User: The target is a phage tail protein from Yersiniaceae, possibly just one domain: MLKQQHLRQTLLEQVPVLTRNPEQLTLTLGEMQIVSTLAPSLCFEYRYPLIITITELSTLTAATTLDNVTVVILAWLRENQPDLLSSTEKRRSDFTCRRVDSGDLCTLMFTLQLTERVLVTEQDGAAQVTHLPEPPLPQDVAAPHEVYLDGELISSWTE

The starting minibinder is: GIKLYLNQRGMGESLSRFARENEQYRPYEDYISIFGGYIERELNKVDPLSEEFLNELERSLDKLIKEDPMFNKYTLVFDTLSRIVIEALRKKQ

Computed backbone of the complex, before any changes:
């Protein structure tokens, strides 16, 4: 998954304990849903839980690490899965963490409900499969000033 | 100003080209291409277009924008394009 690879790299770069101890970080995929488009296309969306496991943290510093990882993931979600942050229901259930302590060691398990869109096109009779990065959230888009239909000027729309 | 060149029987390429050529729409080019393909398929079912058909197409596009995973995260883009296309087709009739 494109998002799994990108988030792994982001965590390794921005969380110092993971930079020093990359073996403590594991990303796994849970059960995937495959949701097709209604348009005349083979394009689809993977929907899946991403499980982020960080093992062997000191219980003395685990709370600081939990906060740091949470901030990095939230910043990443704004750019890579902004819809997860925009829904009241998704904000309550789609980004969770579980902490388990054992003696002086701590395990953190984050779960993200992610999506990844897949474009399917035909080139030379063969299917081409491309995983799409998330585009930015739309801002104001300018409507065309002039619209032509079959070479004839039909109207103008300005907003 | 931004100019949009539509072909009634080639709506897919018309909208795809528009997105490719306009920076504000370019990030959505792949989604717009799929959306244009839907419109093209629907338009190619009938000749000539009727007001009743255009009303059904408009309702179908509104439903698609609301419900389809390819479009329902970027509704501002697709509502804008849908409105422009439907109004252009109506004015030609």
């Amino acid at each position: 998954m494109l998002k799994q690879q990108h988030l792994r790299q982001t965590l390794l770069e921005q969380v110092p304990v993971l930079t020093r101890n990359p073996e403590q970080l594991t990303l796994t995929l849970g059960e995937m849903q495959i949701v097709s488009t209604l348009a005349p296309s083979l394009c689809f969306e993977y929907r899946y839980p991403l499980i982020i496991t960080i093992t062997e943290l000191s219980t003395l510093t685990a709370a600081t690490t939990l906060d740091n990882v949470t901030v990095v993931i939230l910043a990443w979600l704004r750019e890579n899965q902004p819809d997860l942050l925009s829904s009241t229901e998704k904000r309550r259930s789609d980004f969770t963490c579980r902490r388990v302590d054992s003696g002086d060691l701590c395990t953190l398990m984050f779960t993200l409900q992610l999506t990844e869109r897949v474009l399917v096109t035909e080139q030379d009779g063969a299917a081409q499969v491309t995983h799409l990065p998330e585009p930015p959230l739309p801002q104001d888009v300018a409507a065309p000033h002039e619209v032509y239909l079959d070479g004839e000027l039909i109207s103008s729309w300005t907003e | 100003g931004i100019k949009l060149y539509l072909n009634q029987r080639g709506m897919g390429e018309s909208l795809s080209r528009f997105a490719r050529e306009n920076e504000q729409y370019r990030p959505y080019e792949d989604y717009i291409s799929i959306f244009g393909g839907y419109i093209e398929r629907e338009l190619n079912k009938v000749d000539p277009l009727s007001e009743e058909f255009l009303n059904e197409l408009e309702r179908s596009l509104d439903k698609l924008i609301k419900e389809d995973p390819m479009f329902n995260k970027y509704t501002l883009v697709f509502d804008t394009l849908s409105r422009i296309v439907i109004e252009a087709l109506r004015k030609k009739q």

Where does it sit?

Reply: Its first strand pairs with the target's E146–D150 stretch. Its helices and loops cover the target's proline-rich P135–P144 loop and a patch around L38, C43 and R117. All structures and effects here come from a prediction model, and real binding may differ. Each round swaps binder residues in the parent sequence, the best design so far, which changes only when a variant beats it.

User: Explain what Y25->V, M70->V and R83->K do to binding.

Reply: They are predicted to impair it severely. In the binder's loops, V25 loses tyrosine's hydrogen bond to target A142, and V70 seems too short to reach target C43, F44 and R117 as methionine does. Binder position 83 makes no lasting contact either way.

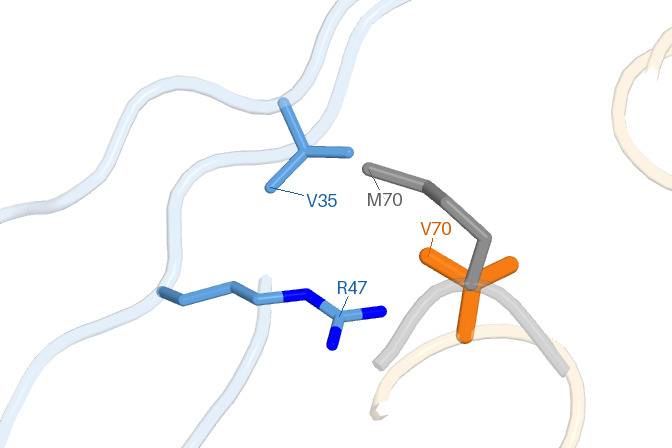
M70->V near target V35 and R47, old binder overlaid on the new pose, with old side chains gray, new ones orange and target residues blue. Only one of the repeated predictions is pictured each time, with dashes for its possible hydrogen bonds; only those that persist from model to model count as bonds in the text.

User: Tell me what I2->F and Y74->F do to affinity.

Reply: They raise predicted affinity, and both enter the parent sequence. Binder F2 extends isoleucine's contact with target P144 to A142 and A143, a nonpolar stretch that plausibly suits a ring. Binder F74 gives up hydrogen bonds to target R117 and E134 but still lies against R117 and P135. Either swap could be responsible.

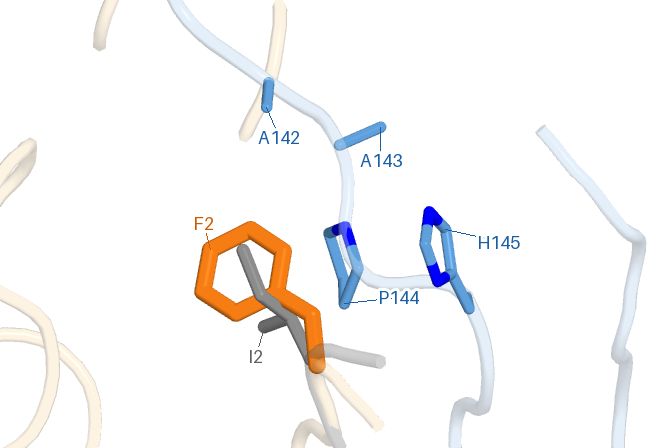
I2->F beside target A142, A143, P144 and H145.

User: Does binding get worse or better with L4->A, Q8->K and R41->F?

Reply: Worse, the model suggests. In the binder's strand, A4 keeps its backbone pairing but loses target V147, while L6 loses target L149. Binder K8 and F41 preserve the old contacts with target D150 and P40. Thinner strand packing is one possible cause.

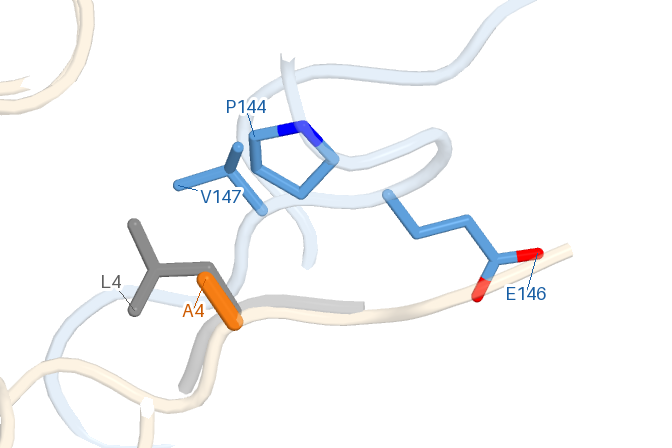
L4->A beside target P144, E146 and V147.

User: Determine whether binding rises after Y28->F, Y31->F, V77->T and A88->V.

Reply: No, predicted binding falls sharply, with no reliable placement of the binder. In the parent sequence, Y28 hydrogen-bonds to target P136's backbone, Y31 rests against target R117 and L132, V77 meets target P138, and A88 grazes the target strand. Removing hydroxyls or making position 77 polar might hurt.

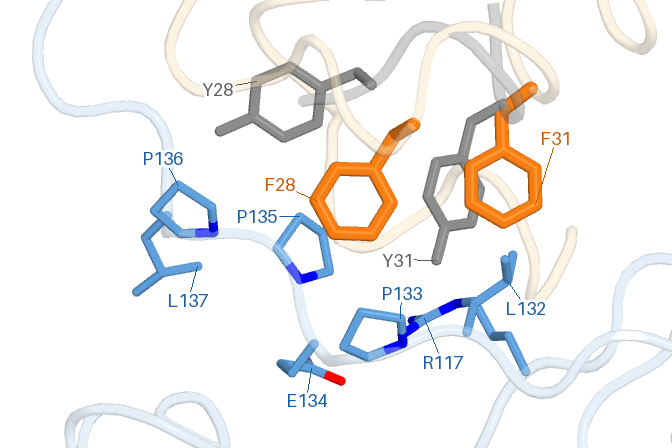
Y28->F and Y31->F overlaid on the earlier pose, near target R117 and L132–L137.

User: Explain how K3->I, R41->L and M70->A affect binding.

Reply: They are expected to impair it greatly, leaving the pose uncertain. Isoleucine cannot form binder K3's salt bridge with target E146, and alanine lacks M70's reach toward target C43, F44 and R117. The effect of replacing binder R41, beside target P40, cannot be separated from these.

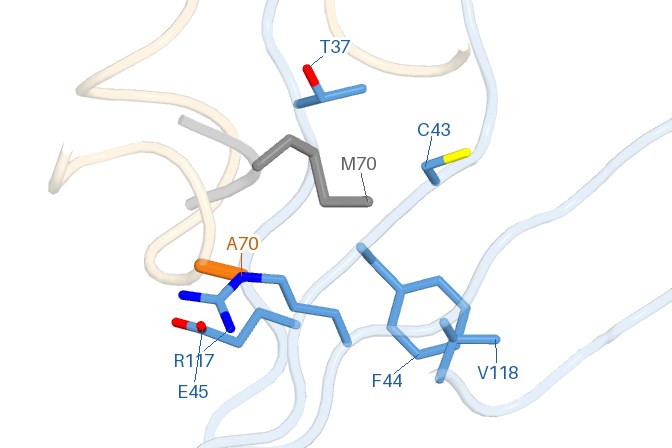
M70->A overlaid on the earlier pose, near target C43, F44, E45 and R117.

User: What do L6->E and R41->K do to affinity?

Reply: They lower it in the model. Binder L6 lies against target V147 and L149 and pairs with the backbone of Y148 and D150. Glutamate loses all this and sits near the negative D150, probably causing repulsion. Binder K41 still touches target P40.

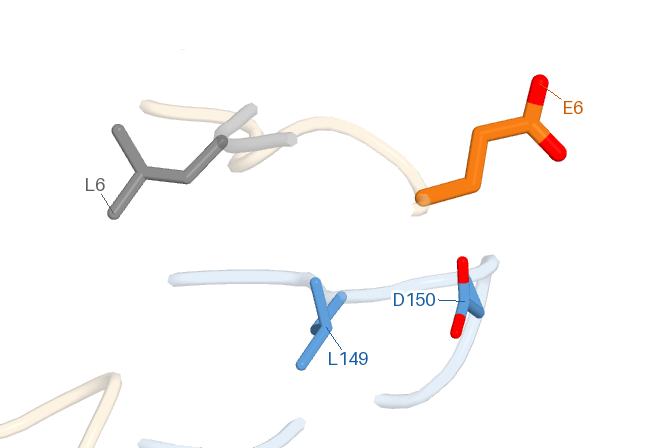
L6->E near target L149 and D150, old binder overlaid on the new pose.

User: Is binding worse or better with Y25->E and K73->L?

Reply: Far worse, by prediction, and no dependable pose emerges. Binder Y25 normally covers target V141 and hydrogen-bonds to A142, a role glutamate seems ill suited to. Leucine cannot supply binder K73's salt bridge to target D83 or its hydrogen bond to T115.

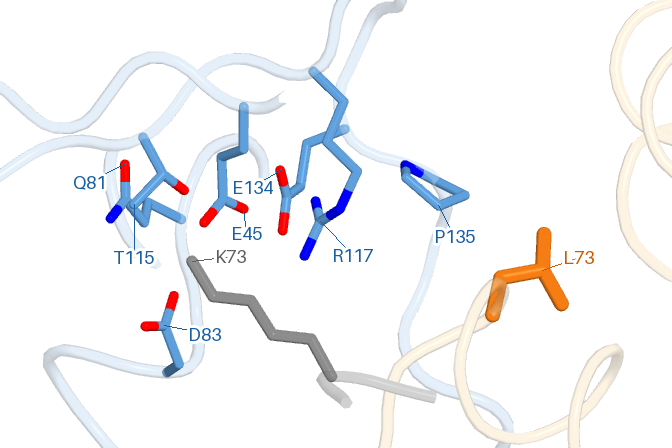
K73->L overlaid on the earlier pose, near target D83, T115 and R117.

User: Determine whether binding rises after Q24->K, K73->R and F74->Y.

Reply: No, computed binding drops steeply. Binder K24 trades a hydrogen bond to target A142 for a salt bridge with D140. Binder R73 bridges to target E45 and E134 instead of D83, and Y74 bonds to E134 but leaves R117. Extra salt bridges apparently guarantee nothing, and the contacts don't clearly explain the drop.

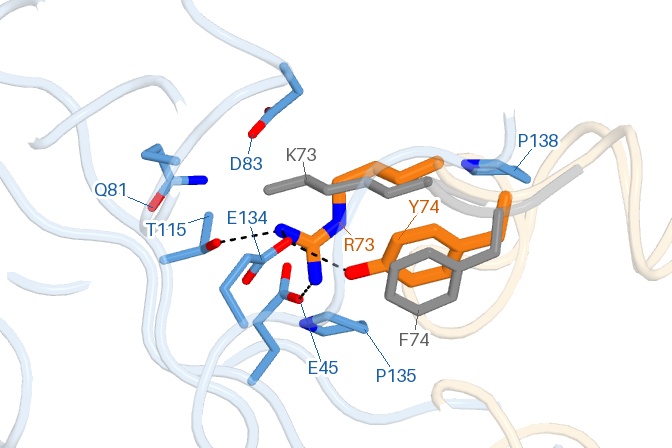
K73->R and F74->Y among target E45, D83, T115, E134 and P135.

User: Explain what Q24->M, Y25->M, P69->K and K73->E do to binding.

Reply: They impair predicted binding so heavily that the complex is unresolved. The methionines lack the groups that hydrogen-bond to target A142. Binder P69, which sits against target V35 and E45, gives way to a flexible lysine, and E73 would face target D83 with like charge.

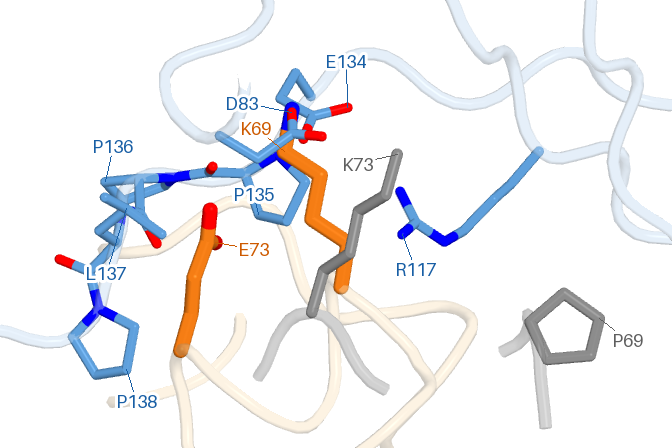
K73->E and P69->K overlaid on the earlier pose, near target D83, R117 and E134–P138.

User: Tell me what R41->Y and N72->W do to affinity.

Reply: They lower the expected affinity. Binder Y41 loses arginine's contact with target P40, and W72 finds no stable partner where asparagine brushes target R47 and R117. Binder L64 and D68 also lose contacts with target L38, so the added bulk seems to buy nothing.

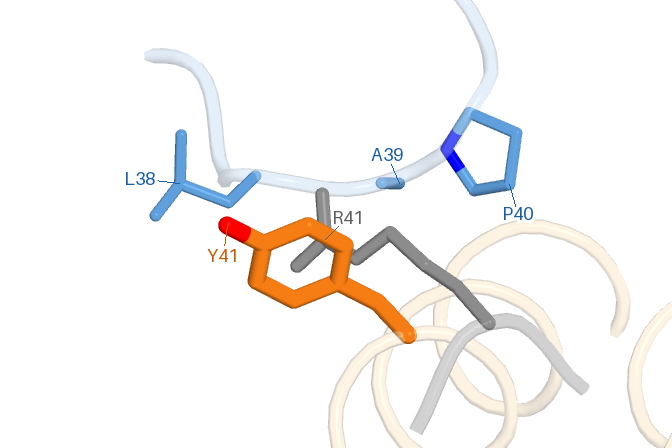
R41->Y near target L38, A39 and P40.

User: Does binding get worse or better with N7->D, G12->A, Y38->F and L76->P?

Reply: Better, the model indicates, and all four join the parent sequence. Binder P76 settles against target P138, which leucine only skims, and F38 keeps tyrosine's contacts with target A39 and P40. Binder A12, away from the interface, may steady its helix. D7 sits near target D150's like charge, so it may simply be tolerated.

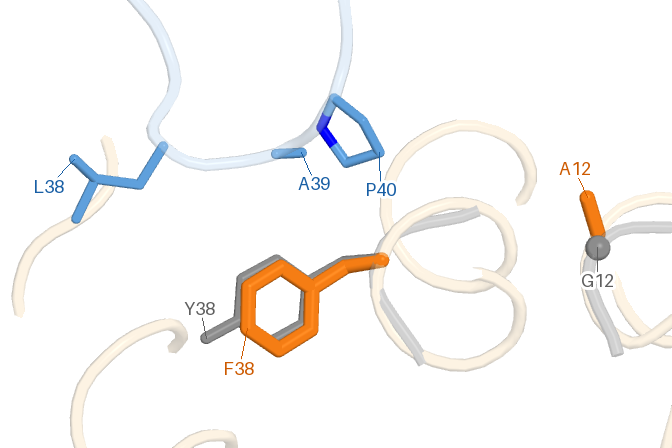
Y38->F and G12->A, with target L38, A39 and P40.

User: Determine whether binding rises after Y31->W and T80->M.

Reply: No, it is predicted to fall. In the binder's second helix, W31 keeps target R117 and L132 but loses P135, perhaps because the larger ring fits poorly. Binder M80 touches target V141 and A143 as threonine does, while nearby I84 loses target A143.

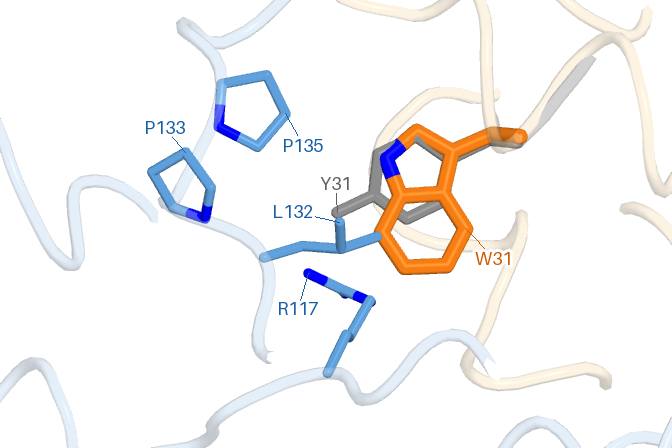
Y31->W beside target R117, L132 and P135.

User: Explain the effect of D68->E, P76->H and A88->R on binding.

Reply: They badly impair modelled binding, and the binder's position becomes unclear. Binder D68 hydrogen-bonds to target T37 and the L38 backbone, geometry a longer acid might miss. Histidine replaces the proline against target P138, and arginine brings charge toward the nonpolar target V147, L149 and I154.

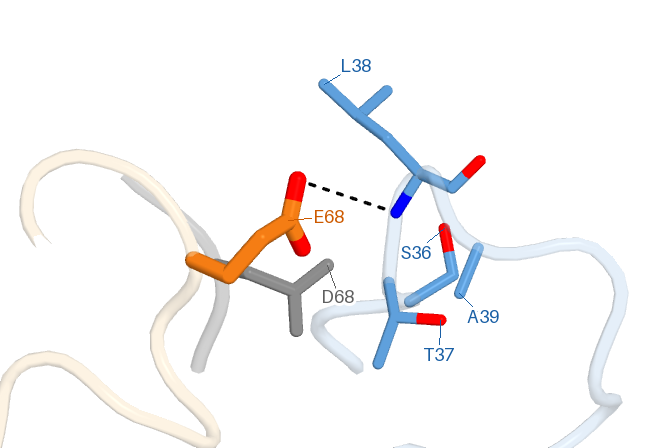
D68->E near target S36, T37, L38 and A39.

User: What do K3->R and K92->A do to affinity?

Reply: They leave predicted affinity about unchanged, so neither is kept. Binder R3 preserves the salt bridge with target E146. At the binder's far end, A92 loses lysine's bridge to target D150 and most of its contact with L149, suggesting these matter little.

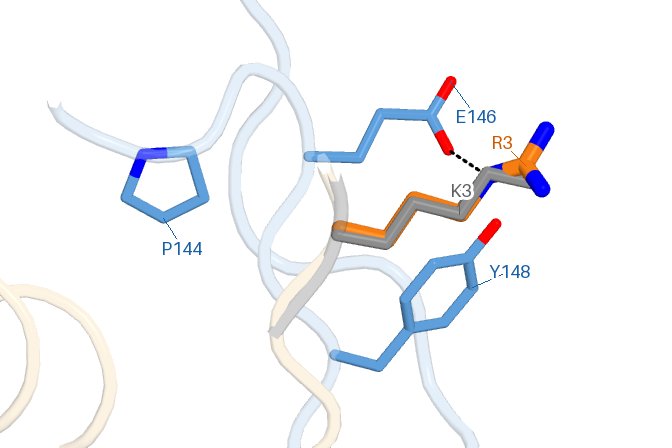
K3->R beside target P144, E146 and Y148.

User: Is binding worse or better with R41->K, M70->Q, F74->I and K91->V?

Reply: Much worse, according to the prediction. Binder Q70 keeps target C43 and bonds to F44's backbone but loses E45 and R117. Binder I74 also leaves R117, V91 loses target S155, and K41 retains target P40. Uncovering R117 is a plausible cause.

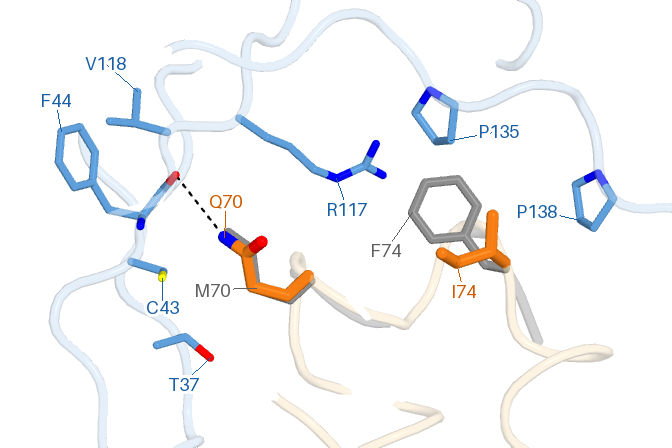
M70->Q and F74->I among target C43, F44, R117, P135 and P138.

User: Determine whether binding rises after F2->Q, F18->W, Y31->Q and G37->M.

Reply: No, it falls in the model. Binder Q2 keeps its backbone pairing but loses the ring's contact with target A142–P144, and Q31 scarcely reaches target R117 and P135. Binder W18 and M37 add nothing near target P144 and P40. The lost aromatic surface probably matters.

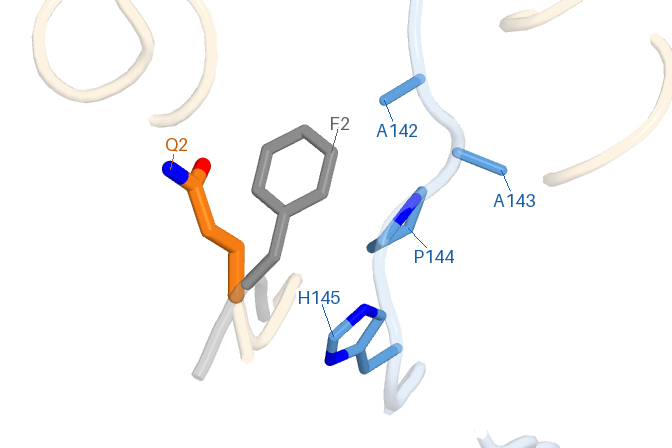
F2->Q beside target A142, A143, P144 and H145.

User: Explain what K3->R and Y31->T do to binding.

Reply: They are expected to impair it. Binder R3 again bridges to target E146 and looks harmless in the earlier pairing, which points to position 31. Threonine hydrogen-bonds to target R117 but cannot span R117, L132 and P135 as tyrosine does.

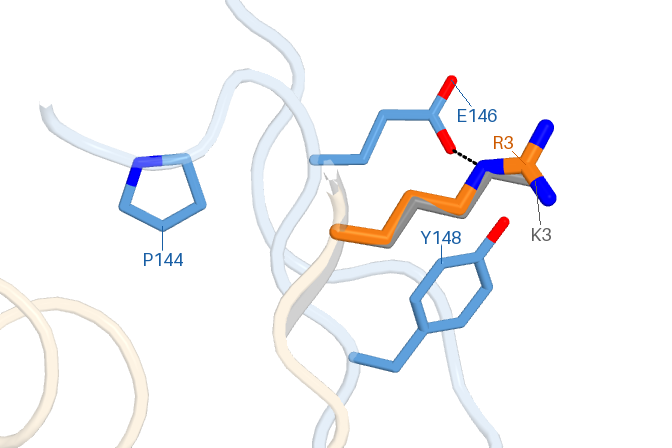
K3->R next to target P144, E146 and Y148.

User: Tell me what L4->A, Q8->K and T80->I do to affinity.

Reply: They raise computed affinity, and all three are kept. Binder I80 offers target V141 and A143 a more hydrophobic surface than threonine. Binder A4 loses target V147, but L6 picks it up, and K8 keeps the backbone bond to target D150. The same L4->A and Q8->K fare worse alongside R41->F in an earlier parent sequence, so their partners or background seem decisive.

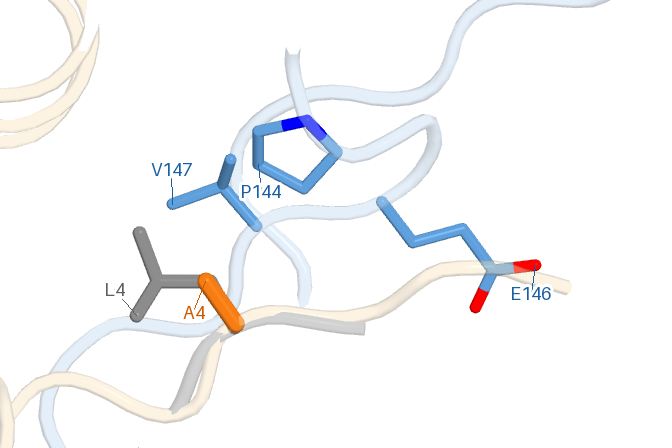
L4->A next to target P144, E146 and V147.

User: Which design is best overall, and what does this target want?

Reply: This last variant is best, with a confidently modelled interface and far better predicted binding than the start: GFKAYLDKRGMAESLSRFARENEQYRPYEDYISIFGGFIERELNKVDPLSEEFLNELERSLDKLIKEDPMFNKFTPVFDILSRIVIEALRKKQ

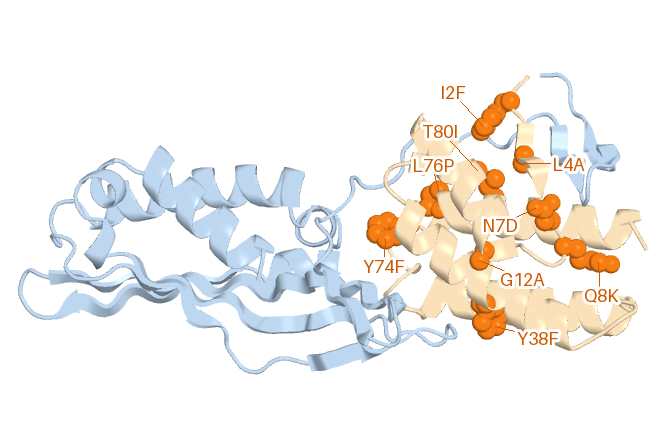
The final complex, target pale blue and binder pale orange, with changed side chains as orange spheres.

The predictions favor a binder strand paired with target H145–D150, with a positive side chain at 3 for target E146 and leucine at 6. Along the target's proline-rich loop, they favor phenylalanine at binder positions 2 and 74, tyrosine at 25, 28 and 31, proline at 76 and isoleucine at 80. At the neighboring patch, they favor binder D68 for target T37 and L38, M70 for C43 and R117, and K73 for D83.

They disfavor an acid at binder position 6, shorter side chains at 70, resizing the ring at 31, and replacing R41 or K73. Because every round combines swaps, each single preference remains an inference.